Client: The residue that catches my eye on this target is a tryptophan in a loop, followed at once by an aspartate and an arginine. The target is an IS200/IS605 family transposase from bacteria, and the binder is a nanobody. Here are both chains, numbered straight along each sequence rather than by an antibody scheme.

Target: MREPYTQLYVHLVWATWDRLPLITPKLEPRIYAAIAEKCREHKCLPIAIGGTEDHTHLLTRFHTTTAIATLVKEVKGSSSHLVTHAIMPGAFFKWQGAYGAFTIRKSEVPTVKAYIENQKQHHAENRLFPELEEVFVQDEE
Starting nanobody: QVQLQESGGGLVQAGGSLRLSCAVSGIAVSKLIMYWYRQAPGKQRELVAIITKAGRTKYADSAKGRFTISRDNTKNTVYLQMDNLKPEDTAVYYCNAVREIDQYWGQGTQVTVSS

Predicted structure:
Amino acid sequence: MREPYTQLYVHLVWATWDRLPLITPKLEPRIYAAIAEKCREHKCLPIAIGGTEDHTHLLTRFHTTTAIATLVKEVKGSSSHLVTHAIMPGAFFKWQGAYGAFTIRKSEVPTVKAYIENQKQHHAENRLFPELEEVFVQDEE
Amino acid sequence: QVQLQESGGGLVQAGGSLRLSCAVSGIAVSKLIMYWYRQAPGKQRELVAIITKAGRTKYADSAKGRFTISRDNTKNTVYLQMDNLKPEDTAVYYCNAVREIDQYWGQGTQVTVSS
């Protein structure tokens, strides 16, 4: 049976609990590796992972059988467990319970990938794509 | 070497106050995220308060309005001011510090609140 043709790309964003600066430079690559591994376990292809000390962006191609909420729960759960049980046993590390999810056209993937891979510079220079930074729906401005 | 030492615990009557201290040596306290936890017998350790490197504070719901975390960079010390103490606040209180992937714990100080 042939696989369906799909172009299913989702940009996911979520923050640390109360946006505390918990993602330190030495911790960051370990967290990102855990997120990437969990994506592959769920048949998703991680394209870019980036962020700052208080939030994370993930651009990934989705498999047709994987629910967005399931993937987010699994990447949050595995990464927080890694920190609190292996890297810094007993330490406080917790994700906020909300996330943002945005569908991405294939033609936009290179632009969003570059944005994610340069997150720290974009935030330092206040050059942000505001819609890609939203974790929850805001009321009117 | 980085070391944390708590002090200021003791026995106090309900409604009273205590101030816990966490003296830090080996690193400037301003470079650390500092935490207070507590653990009552037979219960899991729970977060009480956080102070970030920039000085932003956060509290567990059980501590809000009664406890205050603060920091004195010149004395390299973090404090937990505990007011209007209740018997359910009885626990061993621990300070904890995090820098990157390194964490440091004190040995704990006992707080006992009698009714």

Consultant: That tryptophan is Trp17, and Asp18 and Arg19 follow it. The site also takes in the target's loop from Leu20 to Lys26, and a second stretch from Ile87 to Phe92. Everything here about structure or binding is a model's output, and none of it has been measured. For the starting nanobody, the baseline for now, the model settles on no reliable placement, so its contacts can't be named.

Client: Then I'll begin in the nanobody's second binding loop, CDR2, with Ile50Val/Thr52Trp. One substitution trims an aliphatic side chain, and the other puts a large aromatic where a small polar residue was. If I introduce both, does predicted binding go down?

Consultant: Yes, it is predicted to drop, and the baseline stays. The mutant has no dependable placement either, so no contact explains the result, and the two substitutions can't be separated.

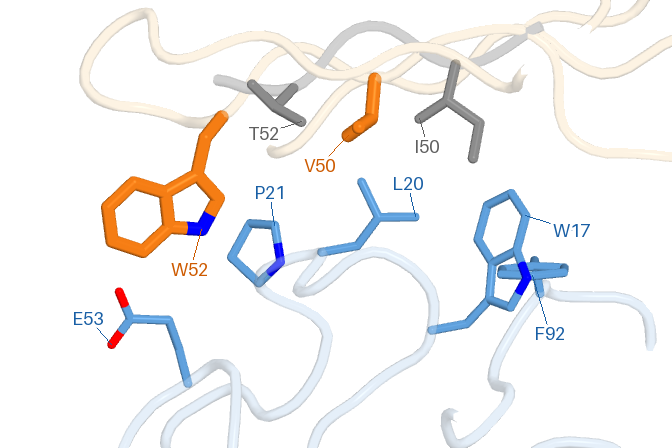
Close-up of Ile50Val/Thr52Trp, with the old side chains in gray, the new ones in orange and target residues Trp17, Leu20, Pro21, Glu53 and Phe92 in blue. Here and below, any dashes link polar atoms that lie close in one sampled model; some don't hold up in repeat predictions, and the text doesn't count them.

Client: Now Thr52Val/Val98Arg. Position 52 gets a small aliphatic residue, and position 98, in the third binding loop, CDR3, goes from aliphatic to long and positively charged. Neither old residue has a known contact. Does this pair compromise predicted recognition of the target?

Consultant: No, predicted recognition improves by a large margin, and this mutant becomes the baseline. The model now places the nanobody with confidence. Val52 rests against the target's Pro21, while Arg98 hydrogen-bonds to the backbone of Leu22 and to Thr24 and lies along Met88. A plausible reason is that arginine offers both polar groups and a long aliphatic stem to a mixed surface, though the pair shares the credit.

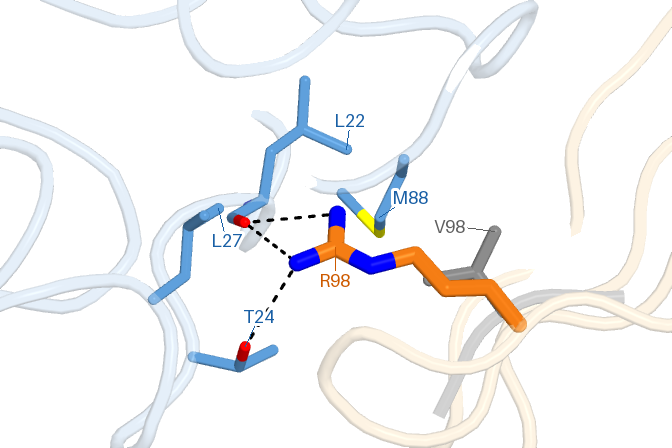
Close-up of Val98Arg with target residues Leu22, Thr24, Leu27 and Met88.

Client: What about Val52Thr/Arg98His? That restores the original threonine, giving up a residue that touches the target's Pro21, and swaps the arginine bonded to Leu22 and Thr24 for a shorter histidine. Is this mutant predicted to bind more tightly than the baseline?

Consultant: No, far less tightly, so the baseline stays. The reliable placement is gone, and with it any view of what Thr52 or His98 touches. Histidine probably can't stand in for arginine's length and full charge, but the change at 52 may contribute.

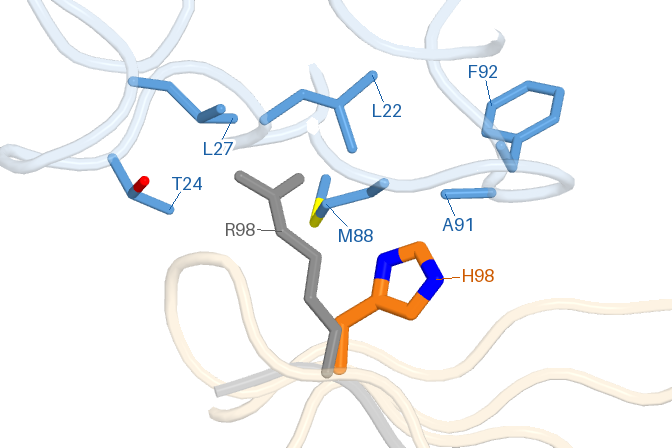
Close-up of Arg98His with target residues Leu22, Thr24, Leu27, Met88, Ala91 and Phe92.

Client: Staying in CDR3, take Glu100Ile/Gln103Glu. In the baseline, Glu100 hydrogen-bonds to the target's Thr24 and to the backbone of Lys26, and lies against Thr24, Pro25 and Lys26. Gln103 touches Met88 and hydrogen-bonds to the backbone of Pro89. So if I introduce both, does predicted binding go down?

Consultant: Yes, it is expected to fall sharply, and the baseline is unchanged. The model finds no trustworthy placement for the mutant. Isoleucine can't make the side-chain hydrogen bonds that glutamate makes, which likely hurts, but Gln103Glu came along with it and the blame can't be divided.

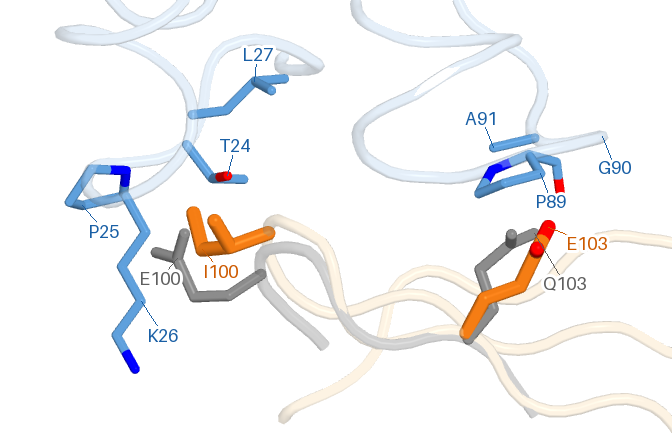
Close-up of Glu100Ile/Gln103Glu, laid onto the earlier design's pose, with target residues Thr24, Pro25, Lys26, Leu27, Pro89, Gly90 and Ala91.

Client: Between those two sits Ile101, which nestles among the target's Lys26, Leu27, Ile87 and Met88. Ile101Met keeps the position greasy but makes the side chain longer and unbranched. Does it compromise predicted recognition?

Consultant: Yes, predicted recognition is badly compromised, and the baseline stays. This is a single substitution, so the loss belongs to it. No reliable contacts remain to inspect. Since methionine is nonpolar too, the likely issue is shape: the predictions seem to want isoleucine's compact, branched form here, not just any greasy residue.

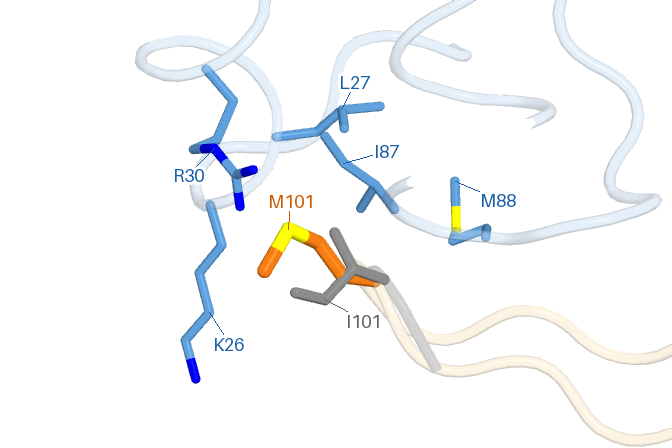
Close-up of Ile101Met with target residues Lys26, Leu27, Arg30, Ile87 and Met88.

Client: Next, Tyr35Pro/Lys58Arg. Tyr35, in the first binding loop, CDR1, lies against the target's Phe92. Lys58, in CDR2, touches Trp17, Asp18 and Leu20 and forms a salt bridge with Asp18. Is the mutant predicted to bind more tightly than the baseline?

Consultant: No, about as tightly, so the baseline is kept. Arg58 repeats every contact of Lys58, salt bridge included, as its matching positive charge would suggest. Pro35 has no lasting contact with the target, but the nanobody's Tyr37 now touches Phe92. Ile50 moves from Phe92 to Leu20, and Arg98 trades its bonds to Leu22 and Thr24 for one to the backbone of Phe92. Those shifts may make up for the lost tyrosine.

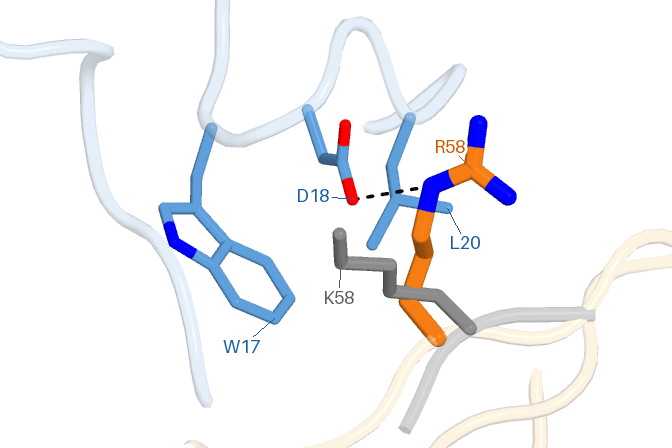
Close-up of Lys58Arg with target residues Trp17, Asp18 and Leu20.

Client: Arg56, also in CDR2, hydrogen-bonds to the backbone of the target's Asp18 and Arg19 and rests on Leu20. Arg56Glu reverses its charge. So if I introduce it, does predicted binding go down?

Consultant: Yes, it is predicted to drop a long way, and the baseline holds. Again this is one substitution, so the effect is its own. The model no longer places the nanobody reliably. The probable reason is charge: a glutamate here would put a negative group near the target's Asp18, which is negative as well.

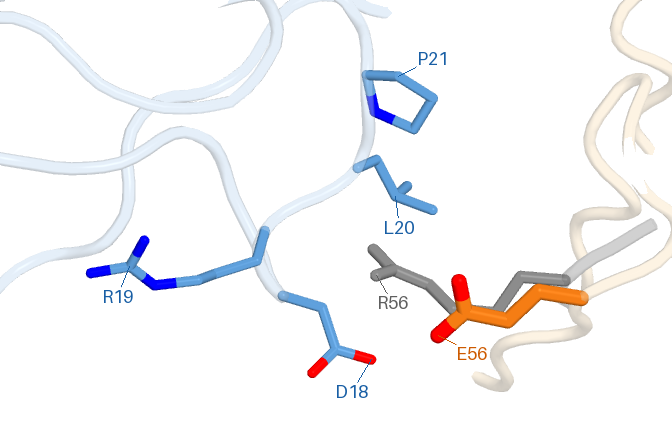
Close-up of Arg56Glu with target residues Asp18, Arg19, Leu20 and Pro21.

Client: Then Arg98Val/Gln103Asn. Position 98 returns to its original valine, giving up the bonds to Leu22 and Thr24 and the contact with Met88. Position 103 keeps its amide but loses length, where glutamine reaches Met88 and the backbone of Pro89. Does this compromise predicted recognition of the target?

Consultant: Yes, it is heavily compromised in the predictions, and the baseline remains. No dependable placement survives. Valine has no polar group in its side chain to replace arginine's hydrogen bonds, a likely part of the loss, but this mutant alone can't say how much comes from Asn103.

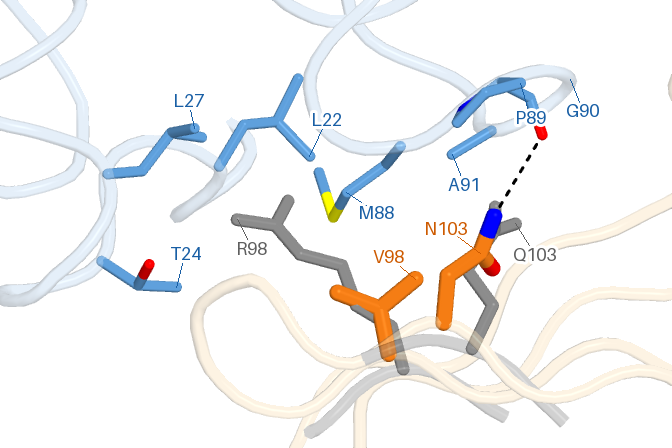
Close-up of Arg98Val/Gln103Asn with target residues Leu22, Thr24, Leu27, Met88, Pro89, Gly90 and Ala91.

Client: Suppose position 98 stays polar but loses its charge, with position 52 turned polar as well: Val52Asn/Arg98Gln. The baseline valine touches the target's Pro21, and the arginine has its bonds to Leu22 and Thr24 and its contact with Met88. Is this mutant predicted to bind more tightly than the baseline?

Consultant: No, much less tightly, and the baseline stays. The modelled placement becomes unreliable once more. Glutamine can hydrogen-bond, so polarity by itself doesn't appear to be enough at 98; its shorter, uncharged side chain is a plausible weakness. Asn52 could share the blame.

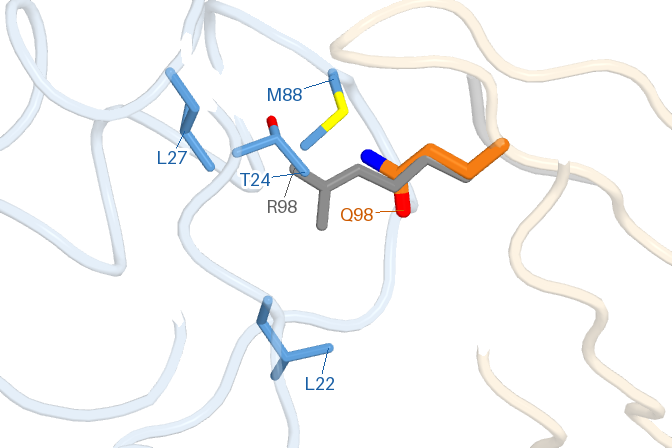
Close-up of Arg98Gln, laid onto the earlier design's pose, with target residues Leu22, Thr24, Leu27 and Met88.

Client: Let me take Gln103Asn alone, then. The glutamine touches the target's Met88 and hydrogen-bonds to the backbone of Pro89. So if I introduce only this, does predicted binding go down?

Consultant: Yes, it is expected to fall steeply, so nothing is carried forward. This isolates position 103: asparagine is enough to cost the model its reliable placement. The side chain is shorter yet still polar, so it probably covers Met88 less well.

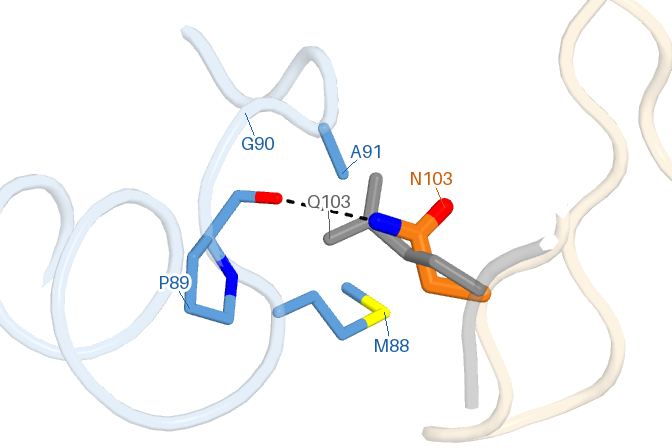
Close-up of Gln103Asn with target residues Met88, Pro89, Gly90 and Ala91.

Client: Back to CDR1, with Tyr35Glu. An aromatic residue resting on the target's Phe92 becomes an acidic one. Does that compromise predicted recognition?

Consultant: Yes, predicted recognition is compromised, though less severely than in the mutants that lose their placement, and the baseline stays. Glu35 only grazes Phe92. Arg98 again swaps its bonds to Leu22 and Thr24 for one to the backbone of Phe92, and Ile101 leaves Met88. A charged group is likely a poor partner for Phe92. Losing the tyrosine contact can't be the whole story, because the proline mutant lost it too and held steady, albeit alongside Lys58Arg.

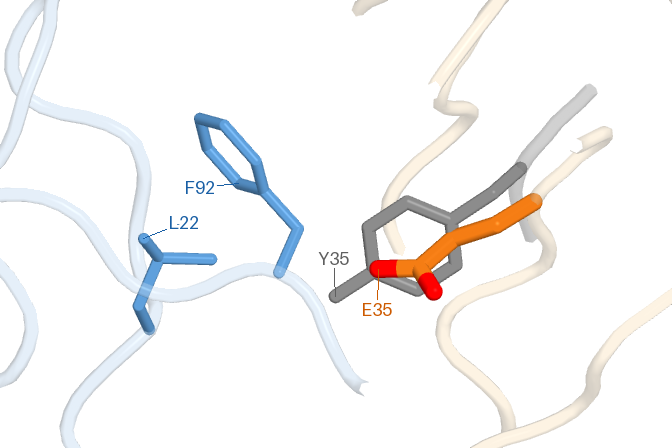
Close-up of Tyr35Glu with target residues Leu22 and Phe92.

Client: Consider Tyr59Trp/Arg98Met. Tyr59, at the end of CDR2, has only a slight contact with the target's Trp17, and Arg98 has its usual bonds to Leu22 and Thr24 and its contact with Met88. Is the mutant predicted to bind more tightly than the baseline?

Consultant: No, far less tightly, and the baseline is untouched. The model offers no firm placement. Methionine is long and greasy but can't replace arginine's charge, a likely problem, though the bulkier Trp59 hasn't been ruled out.

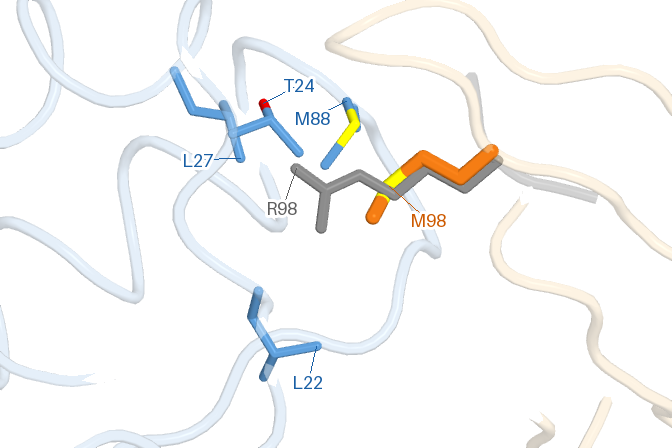
Close-up of Arg98Met with target residues Leu22, Thr24, Leu27 and Met88.

Client: And Tyr59Phe/Glu100Thr? The first only removes a hydroxyl from a residue that lightly meets Trp17. The second shortens Glu100, which bonds to the target's Thr24 and the backbone of Lys26 and lies against Thr24, Pro25 and Lys26. So if I introduce the pair, does predicted binding go down?

Consultant: Yes, a large drop is predicted, and the baseline stays. There is no trustworthy placement to read contacts from. Threonine is polar but smaller and uncharged, so it may fail to reach what glutamate reaches. Still, Glu100 has changed only in company, here and with isoleucine.

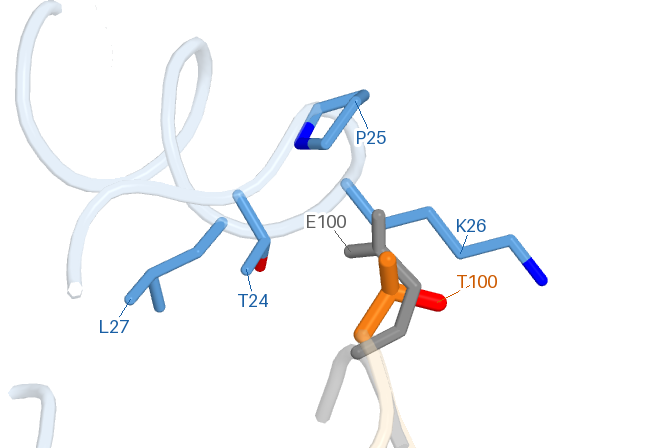
Close-up of Glu100Thr, laid onto the earlier design's pose, with target residues Thr24, Pro25, Lys26 and Leu27.

Client: Now Gln103Val on its own. It gives up the hydrogen bond to the backbone of the target's Pro89 and puts a small aliphatic side chain where glutamine touches Met88. Does it compromise predicted recognition?

Consultant: No, predicted recognition improves, and this mutant becomes the baseline. Val103 keeps the contact with Met88 and adds one with Ala91. A nonpolar side chain probably suits those two nonpolar neighbors, and the hydrogen bond to Pro89 looks dispensable. That also fits asparagine's failure, since it is polar.

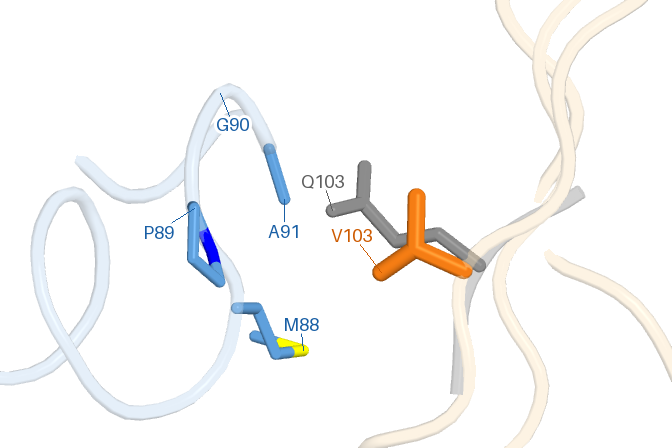
Close-up of Gln103Val with target residues Met88, Pro89, Gly90 and Ala91.

Client: From there, Lys53Pro/Tyr59Leu, both in CDR2. Lys53 has no lasting contact with the target, and Tyr59 makes only its faint one with Trp17. Is this mutant predicted to bind more tightly than the baseline?

Consultant: Yes, more tightly, and it becomes the baseline. Yet neither Pro53 nor Leu59 holds a steady contact with the target, so the contacts don't explain the gain. Nor can it be assigned to one substitution over the other.

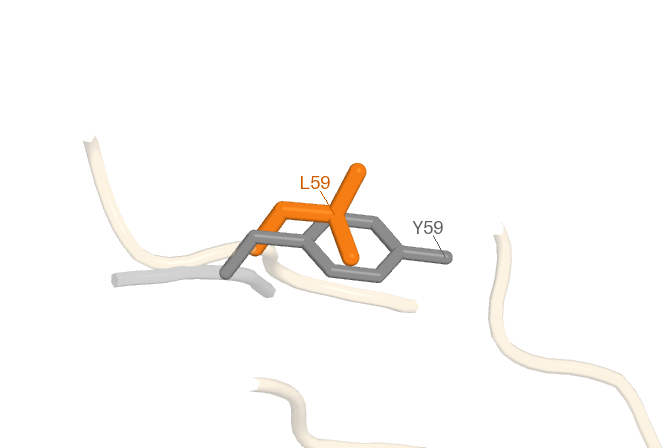
Close-up of Tyr59Leu, with no target residue near enough to be drawn.

Client: Arg98Met has come up only with a partner. By itself, against this baseline, it gives up the bonds to the target's Leu22 and Thr24 but might keep the contact with Met88. So if I introduce it, does predicted binding go down?

Consultant: Yes, far down, and the baseline stays. This time the mutant can be placed, so the contacts are readable. Met98 touches Leu22 and Met88 but makes no hydrogen bond. Elsewhere, the nanobody's Ile33 gains Pro21, while Leu47 leaves Trp17 and Phe92, and Ile50 leaves Phe92. Greasy contact alone apparently can't replace what the charged, hydrogen-bonding arginine supplies.

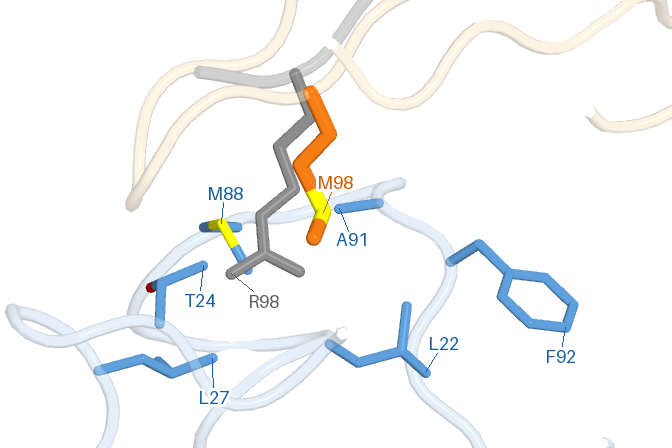
Close-up of Arg98Met with target residues Leu22, Thr24, Leu27, Met88, Ala91 and Phe92.

Client: Try Tyr35Val/Arg56Phe. Tyr35 rests on the target's Phe92. Arg56 bonds to the backbone of Asp18 and Arg19 and, in this baseline, also forms a salt bridge with Asp18. Does the pair compromise predicted recognition?

Consultant: Yes, severely, and the baseline is kept. The model loses its reliable placement. Phenylalanine can form neither the salt bridge nor the side-chain hydrogen bonds, which is the likelier source of trouble, but Tyr35Val may add to it.

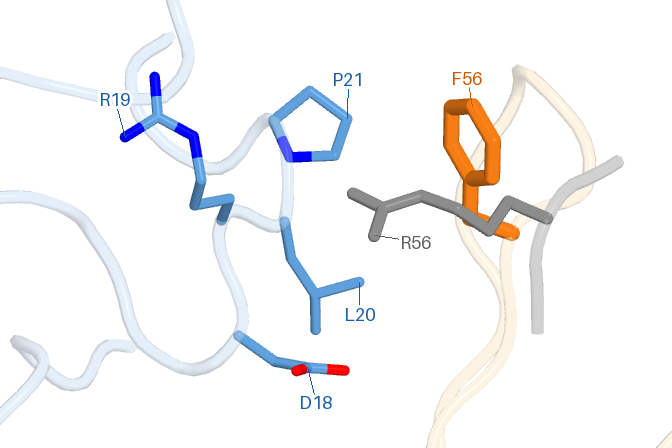
Close-up of Arg56Phe with target residues Asp18, Arg19, Leu20 and Pro21.

Client: And Arg56Ala/Arg98Glu? One arginine, with its salt bridge to Asp18 and its bonds to the backbone of Asp18 and Arg19, is cut back to a methyl group. The other, bonded to Leu22 and Thr24 and touching Met88, has its charge reversed. Is this mutant predicted to bind more tightly than the baseline?

Consultant: No, far less tightly, and the baseline stands. No dependable placement remains. Removing one positive charge and inverting another probably strips out polar contacts in both loops, though the two effects can't be told apart.

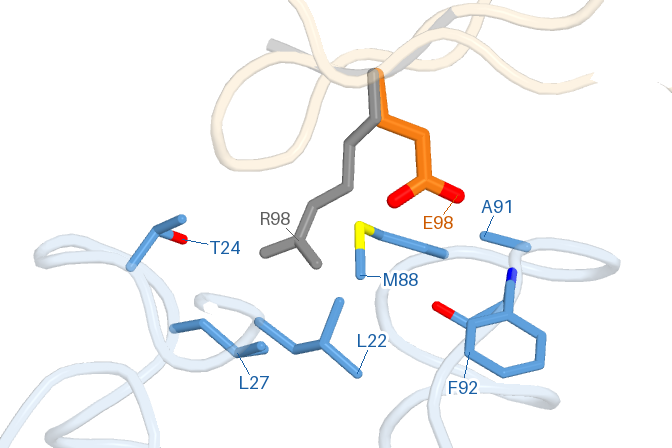
Close-up of Arg98Glu, laid onto the earlier design's pose, with target residues Leu22, Thr24, Leu27, Met88, Ala91 and Phe92.

Client: So which design comes out best overall?

Consultant: The one that arrived with Lys53Pro/Tyr59Leu. Relative to the starting nanobody, it carries Thr52Val, Lys53Pro, Tyr59Leu, Val98Arg and Gln103Val. It is predicted to bind far better than the start, with a confidently modelled interface. Whether it binds in reality is unknown.

Best design: QVQLQESGGGLVQAGGSLRLSCAVSGIAVSKLIMYWYRQAPGKQRELVAIIVPAGRTKLADSAKGRFTISRDNTKNTVYLQMDNLKPEDTAVYYCNARREIDVYWGQGTQVTVSS

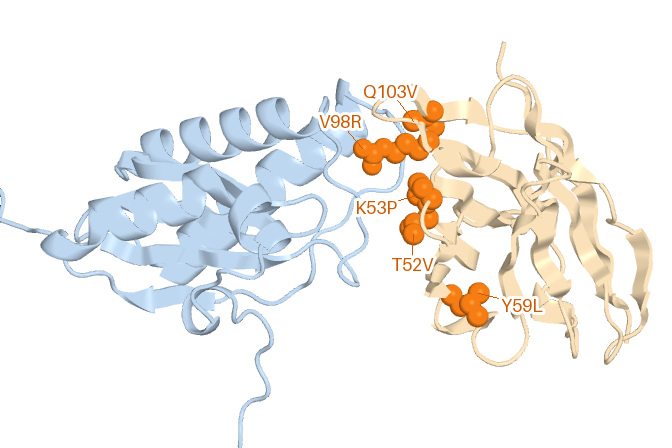
The whole final complex, with the target in pale blue, the nanobody in pale orange and the side chains that differ from the start as orange spheres.

Client: What, then, does this target want from a binder?

Consultant: The predictions favor positive charge facing the target's Asp18. Arg56 supplies it, and glutamate there is strongly disfavored; alanine and phenylalanine also fail, but only in company. Lys58 makes a second salt bridge, and arginine appears to serve equally well.

At position 98, they favor arginine, which joins Leu22 and Thr24 while lying along Met88. Methionine fails alone, and histidine, valine, glutamine and glutamate fail in pairs. At position 100, glutamate looks valuable beside Thr24, Pro25 and Lys26, though neither replacement was tried alone.

Around Met88, they favor compact aliphatic side chains: isoleucine at 101, where methionine is too poor a fit, and valine at 103, where asparagine is costly. Val52 against Pro21 is consistent with the best design, but its share is never isolated. Leu47 and Ile50 complete the greasy contacts, meeting Phe92 along with Trp17 and Leu20 respectively.

Tyr35 also covers Phe92. That position seems more tolerant, but an acid there is disfavored. Positions 53 and 59 are a reminder to stay modest: changing them together helps in the predictions, and the contacts don't say why.